Biochemist: Which surface does the binder cover? The target is a cupin domain-containing protein from Comamonadaceae, and the starting design is a 63-residue minibinder.

Target: MNNPVTRISELSGAHTSPKHAVSSVRLLTSGPKVQAREFVVEVGQTVKWHSHSRIIDFCFCLEGVVVFEAANTESRACREQLLQPGEYCVIEAGIVHRLRAGSVACRYLLVQAGDKYDFDEASEAWLPS

Starting binder: MTKEELERILKRLKKMQKLHKEIIVELFGPYLSDEQLEKIFSVIDKAFDRLRKKAREEYKKSQ

Backbone model:
């Protein structure tokens, strides 16, 4: 079986992690404006806090529960949204966010749209660990 | 689980599956070939097949 995490690292270049943070990331398709990836995240694994300056994310929960967290950097407050299978969320460009599994492993489809793919890791001490 | 509950779950899953595909086509279809769309659809279809299978198995266990 191919290791999707290895393929994503080779293709993206912009992801400085989370090669060891999630079970797998598989590139489904890529074009100039749209990329689509399938993520599998085990309990305890996290796609770390980050933002994209020019990318809008559509996160579709396919299996398990996805925990989406967003940080407001001005107020230093966080909000959380749980996604059940069949639910989705939209993450606007610039929003500092984190994705993790809930009480069971999750699988989600991430469709990213924008003109320049980036991954701006966020590491402020006030962000939940 | 009753048979009526199972049927409601299956109907809801069909609606959700259709909605996911409609969102993908409406928002991202202009940027993707039919082949690229089919790769995304395959992931969605497989996921909902697993959900339906799980729902049917839970129903059988409850009988």
């Amino acid at each position: 079986m191919n290791n999707p995490v290895t393929r994503i690292s080779e293709l993206s270049g912009a992801h400085t992690s989370p090669k060891h943070a999630v079970s797998s990331v598989r590139l489904l398709t890529s074009g100039p404006k749209v990329q689509a990836r399938e993520f599998v995240v085990e309990v305890g694994q996290t796609v770390k806090w980050h933002s994209h300056s020019r990318i809008i994310d559509f996160c579709f929960c396919l299996e398990g529960v996805v925990v989406f967290e967003a940080a407001n950097t001005e107020s230093r407050a966080c909000r959380e949204q749980l996604l059940q299978p069949g639910e989705y969320c939209v993450i606007e460009a610039g929003i500092v966010h984190r994705l993790r599994a809930g009480s069971v492993a999750c699988r989600y489809l991430l469709v990213q749209a924008g003109d320049k793919y980036d991954f701006d890791e966020a590491s402020e001490a006030w962000l939940p660990s | 689980m009753t048979k009526e509950e199972l049927e409601r779950i299956l109907k809801r899953l069909k609606k959700m599956q259709k909605l996911h595909k409609e969102i993908i086509v409406e928002l991202f279809g202009p940027y993707l070939s039919d082949e690229q769309l089919e790769k995304i659809f395959s992931v969605i279809d497989k996921a909902f097949d697993r959900l339906r299978k799980k729902a049917r198995e839970e129903y059988k266990k409850s009988q």

Structural biologist: Two binder helices lie across a face made mostly of strands, including the target's Val34, Phe58, Phe60, Leu62 and Val111, with polar Thr29 and Glu63 nearby. The structures are models, so every effect on binding is a prediction. Each trial is compared with the incumbent, the best design so far.

Biochemist: What does I24L do, in the binder's first helix?

Structural biologist: Computed binding stays about level. Leucine touches the target's Phe60 just as isoleucine does, suggesting that either greasy shape serves, although binder Ile23 loses that ring. The starting design remains the incumbent.

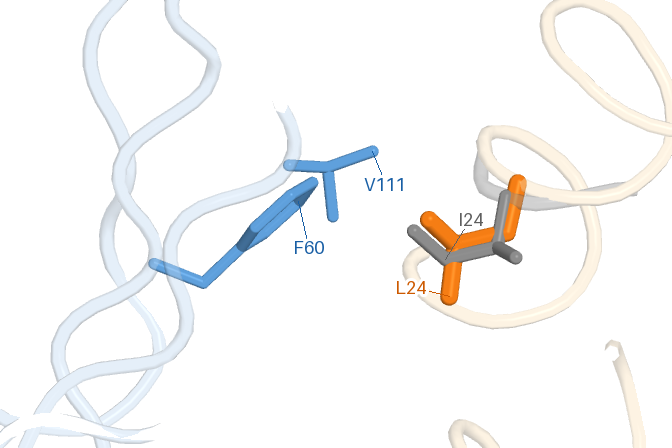
I24L beside target Phe60 and Val111, with the old side chain gray, the new one orange and target residues blue. In every panel, a dashed line is a polar contact in that particular model; the text follows the consensus of the predictions, so the two can differ.

Biochemist: And V43F with R50V, in the second helix?

Structural biologist: The modelled interaction gets much weaker. Phe43 adds the target's Leu62 and Leu109 to valine's partners, Leu28 and Glu38, but Val50 gives up arginine's salt bridge to target Glu63, and the binder shifts. Either change could be responsible, and neither is kept.

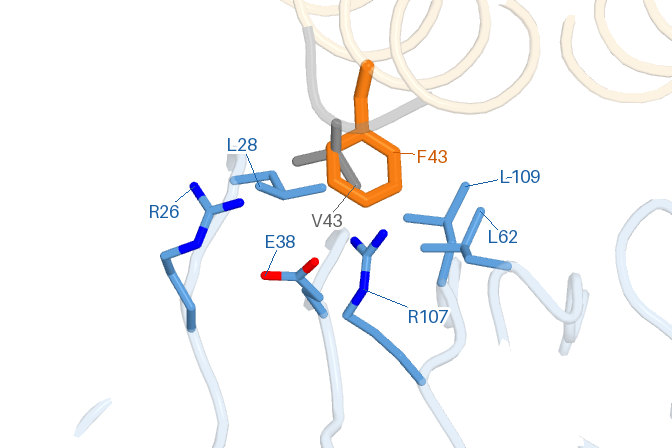
V43F with target Leu28, Glu38, Leu62 and Leu109.

Biochemist: What about I40W, also in the second helix?

Structural biologist: Computed binding falls sharply, so Ile40 stays. It nestles among the target's Thr29, Ala36 and Leu109, whereas with tryptophan the binder cannot be placed reliably. The large ring probably lacks room.

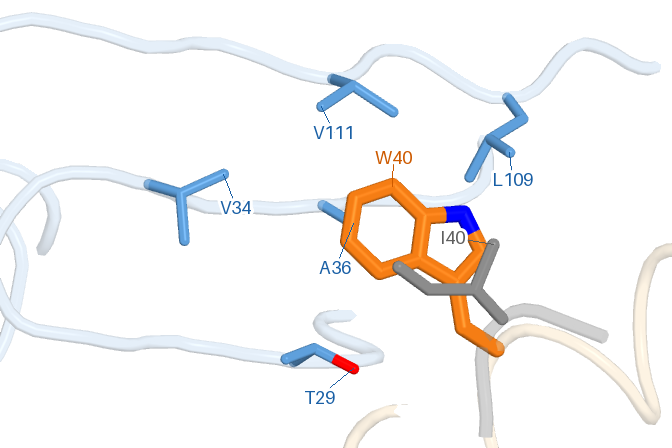
I40W with target Thr29, Val34, Ala36, Leu109 and Val111.

Biochemist: Suppose L27Y in the first helix comes with Q36H in the second?

Structural biologist: The modelled interaction hardly changes, and the incumbent stands. Tyrosine meets target Phe58 as leucine does. His36 still touches target Thr29 but lacks glutamine's hydrogen bonds to it and to the Ser30 backbone. Those bonds may be dispensable, or their loss may be offset.

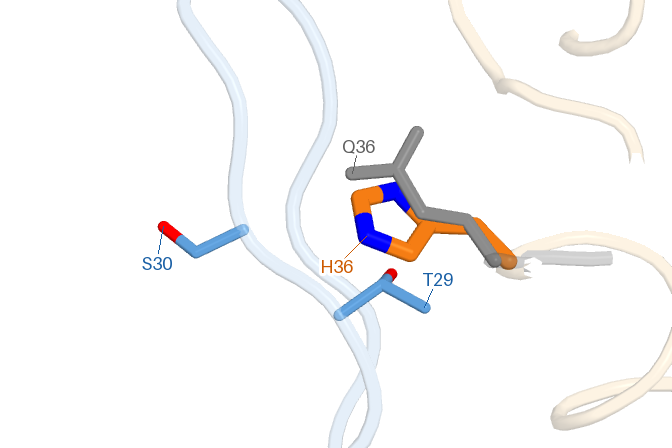
Q36H beside target Thr29 and Ser30.

Biochemist: How does L32I fare, in the loop between the helices?

Structural biologist: Computed binding goes down, and leucine is retained. Both side chains touch target Val34, so the contacts don't explain it. Isoleucine's branch near the backbone may suit this loop less well.

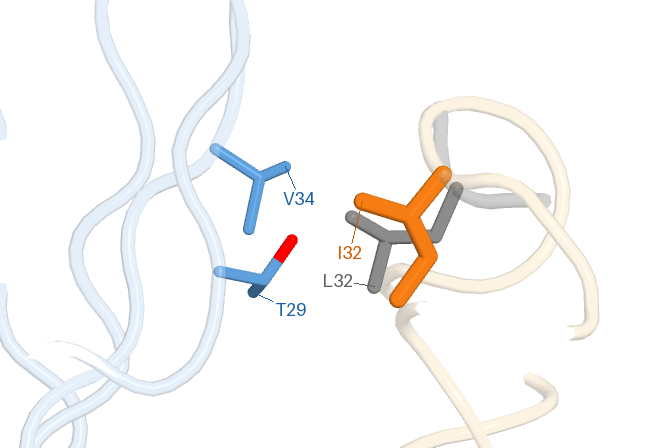
L32I near target Thr29 and Val34.

Biochemist: What happens with L27F alone?

Structural biologist: The modelled interaction gets stronger, making this the new incumbent. The partner is still target Phe58, and a flat, nonpolar ring plausibly covers it better than leucine does.

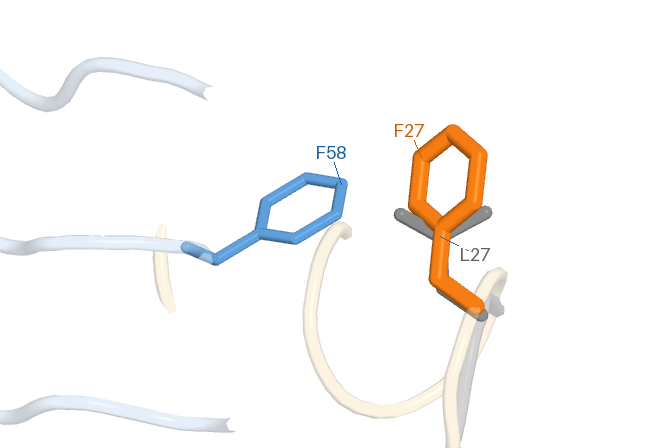
L27F next to target Phe58.

Biochemist: Next, F28L in the first helix with R50E?

Structural biologist: Computed binding drops steeply, and both are discarded. Leu28 keeps the target's Phe58, Val111 and Ala113 but no longer reaches Val34. Glu50 makes no lasting contact and puts a negative charge where arginine pairs with target Glu63. Both changes could hurt.

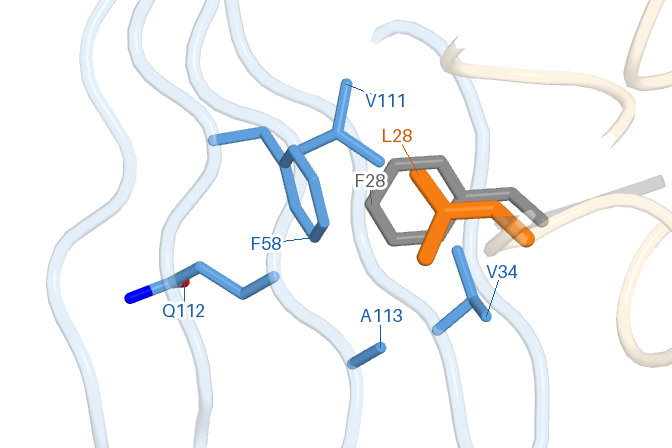
F28L among target Val34, Phe58, Val111 and Ala113.

Biochemist: And A47R with L51F, along the second helix?

Structural biologist: The modelled interaction weakens greatly, so neither carries forward. Arg47 keeps alanine's contact with target Leu62 and bridges to Glu63, but it approaches the positive Arg107, and binder Arg50 loses its own bridge. Phe51 adds target Leu62 to leucine's Pro85 contact. Crowding or repulsion may outweigh the gains.

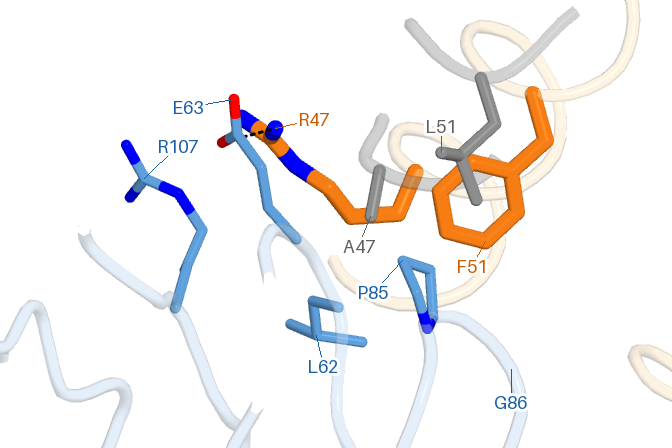
A47R and L51F with target Leu62, Glu63, Pro85 and Arg107.

Biochemist: What comes of M16Q in the first helix, together with Q36E?

Structural biologist: Computed binding goes up, and both join the incumbent. Gln16 keeps methionine's contact with target Gly86 and adds a hydrogen bond to its backbone. Glu36 stays against target Thr29 but loses the hydrogen bonds there and at Ser30. The new bond may help, though neither replacement appears alone.

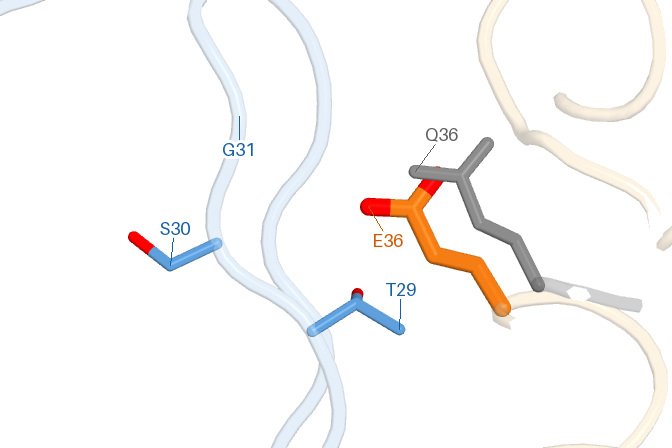
Q36E beside target Thr29, Ser30 and Gly31.

Biochemist: Does I23L, in the first helix, change anything?

Structural biologist: Computed binding is essentially unchanged, and Ile23 remains. Leucine keeps the target's Phe60 and Tyr88 while letting go of Phe58, so this aromatic patch seems to accept either shape.

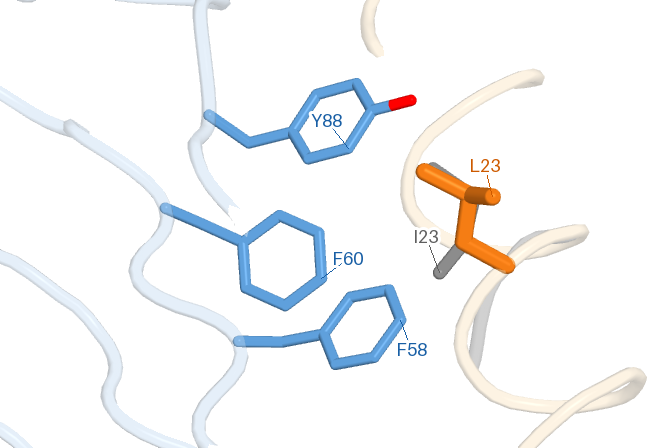
I23L with target Phe58, Phe60 and Tyr88.

Biochemist: How about Y31K, at the end of the first helix, with E36D?

Structural biologist: The modelled interaction becomes far weaker, and the incumbent holds. The binder moves: position 31 trades the target's Lys33 and Val34 for Ile56, and position 36 trades Thr29 for Val34. A lysine near target Lys33 might be repelled, but the shorter aspartate could also matter.

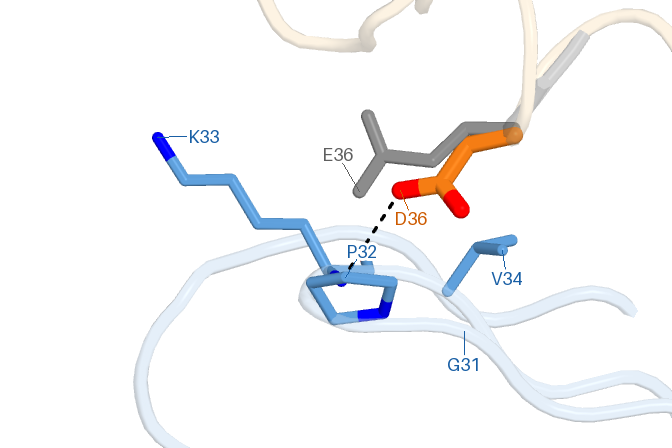
E36D near target Pro32, Lys33 and Val34, with the old binder laid onto the new pose.

Biochemist: And R50W by itself?

Structural biologist: Computed binding goes down a long way, so arginine stays. Tryptophan only grazes target Glu63 and cannot form the salt bridge. This charged spot apparently suits arginine better, despite target Arg107 being close.

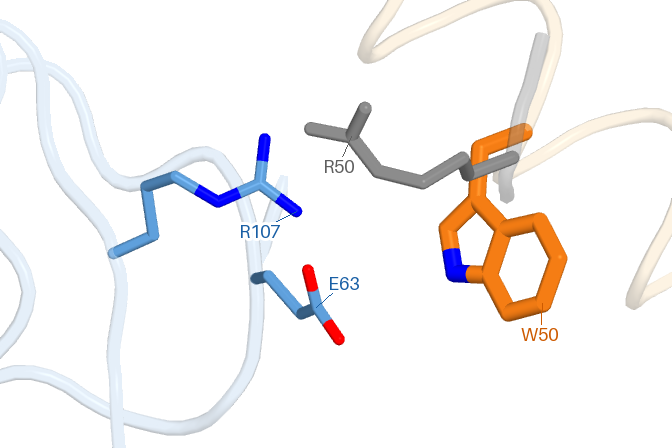
R50W near target Glu63 and Arg107.

Biochemist: What of F27Y with L51I?

Structural biologist: The modelled interaction is about as strong as before, and neither is adopted. Position 27 still meets target Phe58 and position 51 still meets Pro85, as one might expect of conservative replacements.

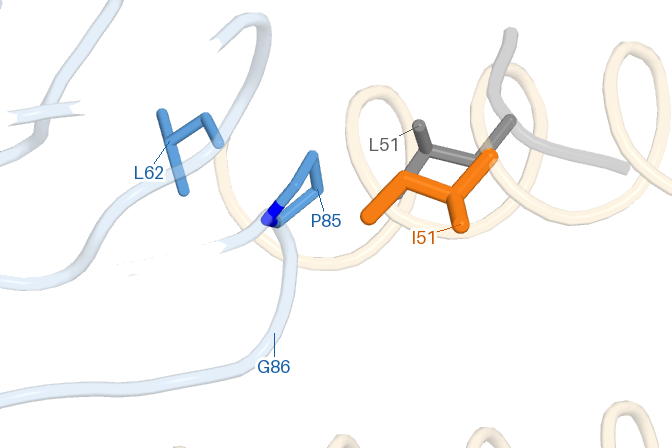
L51I with target Leu62, Pro85 and Gly86.

Biochemist: What does Y31V do?

Structural biologist: Computed binding holds roughly steady, leaving Tyr31 in place. Valine retains target Val34 but loses Lys33, while binder His20 gains hydrogen bonds to the target backbone. The ring seems dispensable in this design.

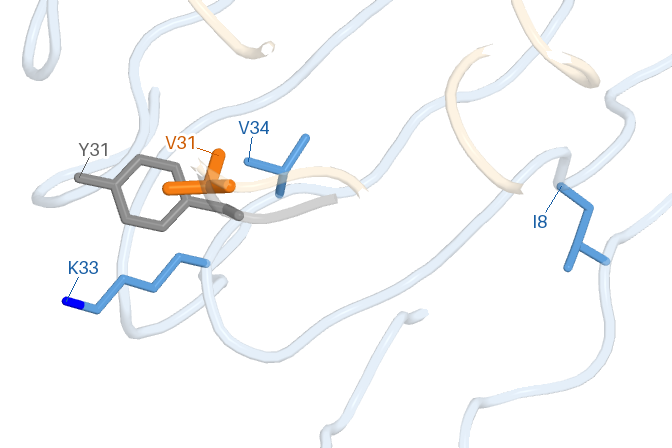
Y31V near target Ile8, Lys33 and Val34.

Biochemist: Now H20R, in the first helix, with E36N?

Structural biologist: The modelled interaction strengthens, and this pair enters the incumbent. Where histidine touches the target's Phe60 and Gly86, arginine lies along Phe60 and Tyr88 and hydrogen-bonds to the Gly86 backbone, which binder Gln16 releases. Asn36 restores the hydrogen bonds to target Thr29 and the Ser30 backbone. Both look useful, but their shares can't be separated.

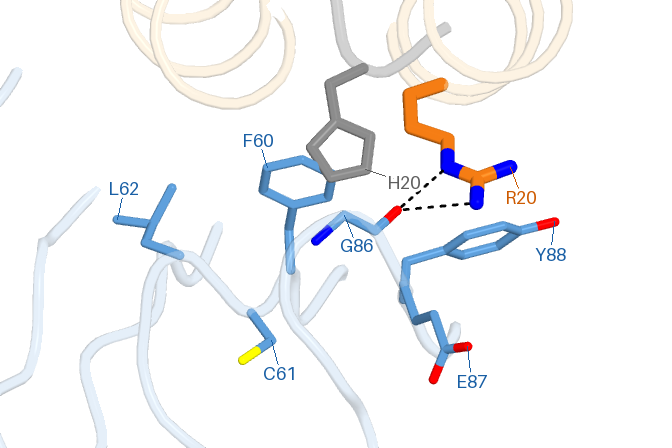
H20R with target Phe60, Gly86, Glu87 and Tyr88.

Biochemist: And R20E with Y31F?

Structural biologist: Down goes computed binding, so both are dropped. Glu20 still touches the target's Phe60 and Tyr88 but cannot donate arginine's hydrogen bond to Gly86, although binder Gln16 bonds there again. Phe31 keeps the target's Lys33 and Val34 but loses Ala113 and Gly114, which tyrosine reaches in the incumbent. Either loss might count.

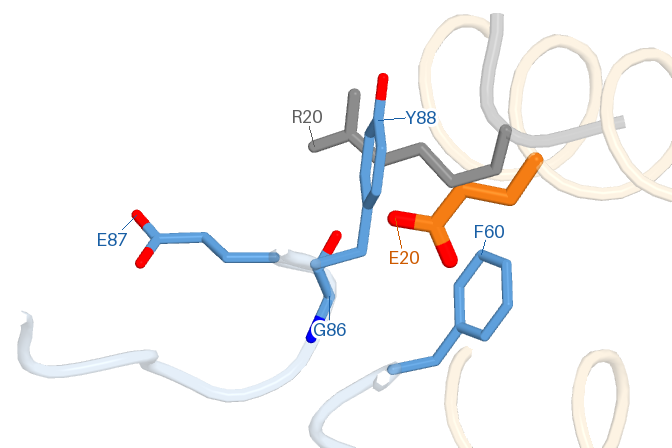
R20E with target Phe60, Gly86, Glu87 and Tyr88.

Biochemist: What about V43F on its own?

Structural biologist: The modelled interaction gets weaker, and valine stays. Val43 now touches the target's Leu62 and Leu109. Phenylalanine adds Leu28 and Glu38, and binder Arg50 regains a bridge to Glu63 that the incumbent lacks. Those gains don't explain the decline; perhaps the ring is too bulky.

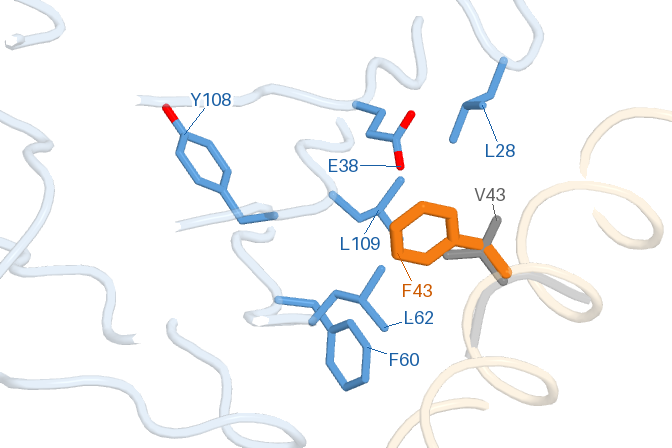
V43F among target Leu28, Glu38, Leu62 and Leu109.

Biochemist: And I24H with Y31K?

Structural biologist: Computed binding plunges, and both are rejected. In the incumbent, Ile24 rests on the target's Phe58 and Val111, and Tyr31 spans Lys33, Val34, Ala113 and Gly114. The variant has no dependable placement, so I can only infer that polar or charged groups suit these sites poorly.

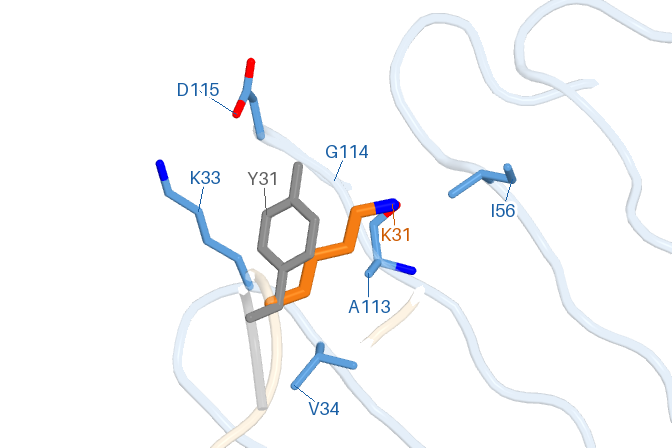
Y31K near target Lys33, Val34, Ala113 and Gly114, with the variant laid onto the earlier design's pose.

Biochemist: Which design comes out best overall?

Structural biologist: The one carrying M16Q, H20R, L27F and Q36N. Its modelled interaction is much stronger than the starting design's, and its interface is predicted with confidence.

Final binder: MTKEELERILKRLKKQQKLRKEIIVEFFGPYLSDENLEKIFSVIDKAFDRLRKKAREEYKKSQ

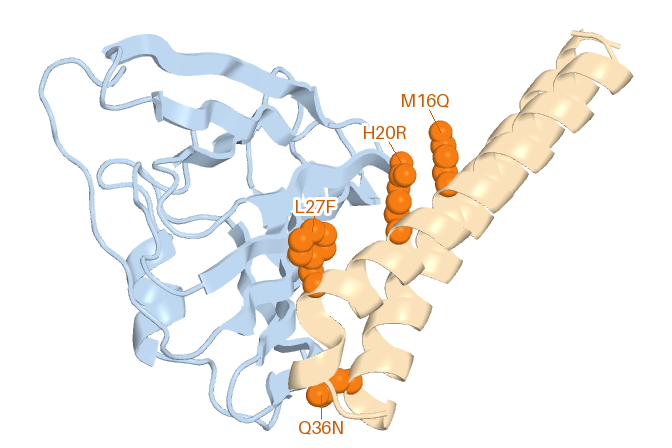
The whole final complex, with the target pale blue, the binder pale orange and side chains that differ from the start as orange spheres.

Biochemist: So what does this target want from a binder?

Structural biologist: The predictions favor a hydrophobic core from binder Ile23, Ile24, Phe27 and Phe28 over the target's Ile56, Phe58, Tyr88 and Val111. Leucine is tolerated at binder positions 23 and 24, while phenylalanine outperforms it at 27. Against target Val34, they favor leucine at 32 and accept tyrosine or valine at 31. The second helix does best with modest nonpolar side chains, Ile40, Val43 and Ala47, with Ile44 and Phe48 covering target Phe60.

At the edges, they favor hydrogen-bond donors, supported as a pair: binder Arg20 toward the target's Gly86 backbone, and Asn36 toward Thr29 and Ser30. Arginine is also preferred at binder position 50, although its salt bridge is absent from the final model.

Avoid large rings at binder positions 40 and 43, isoleucine at 32 and tryptophan at 50. Be wary of lysine at 31, histidine at 24 and arginine at 47 too, though these lower computed binding in combinations that leave their own part uncertain.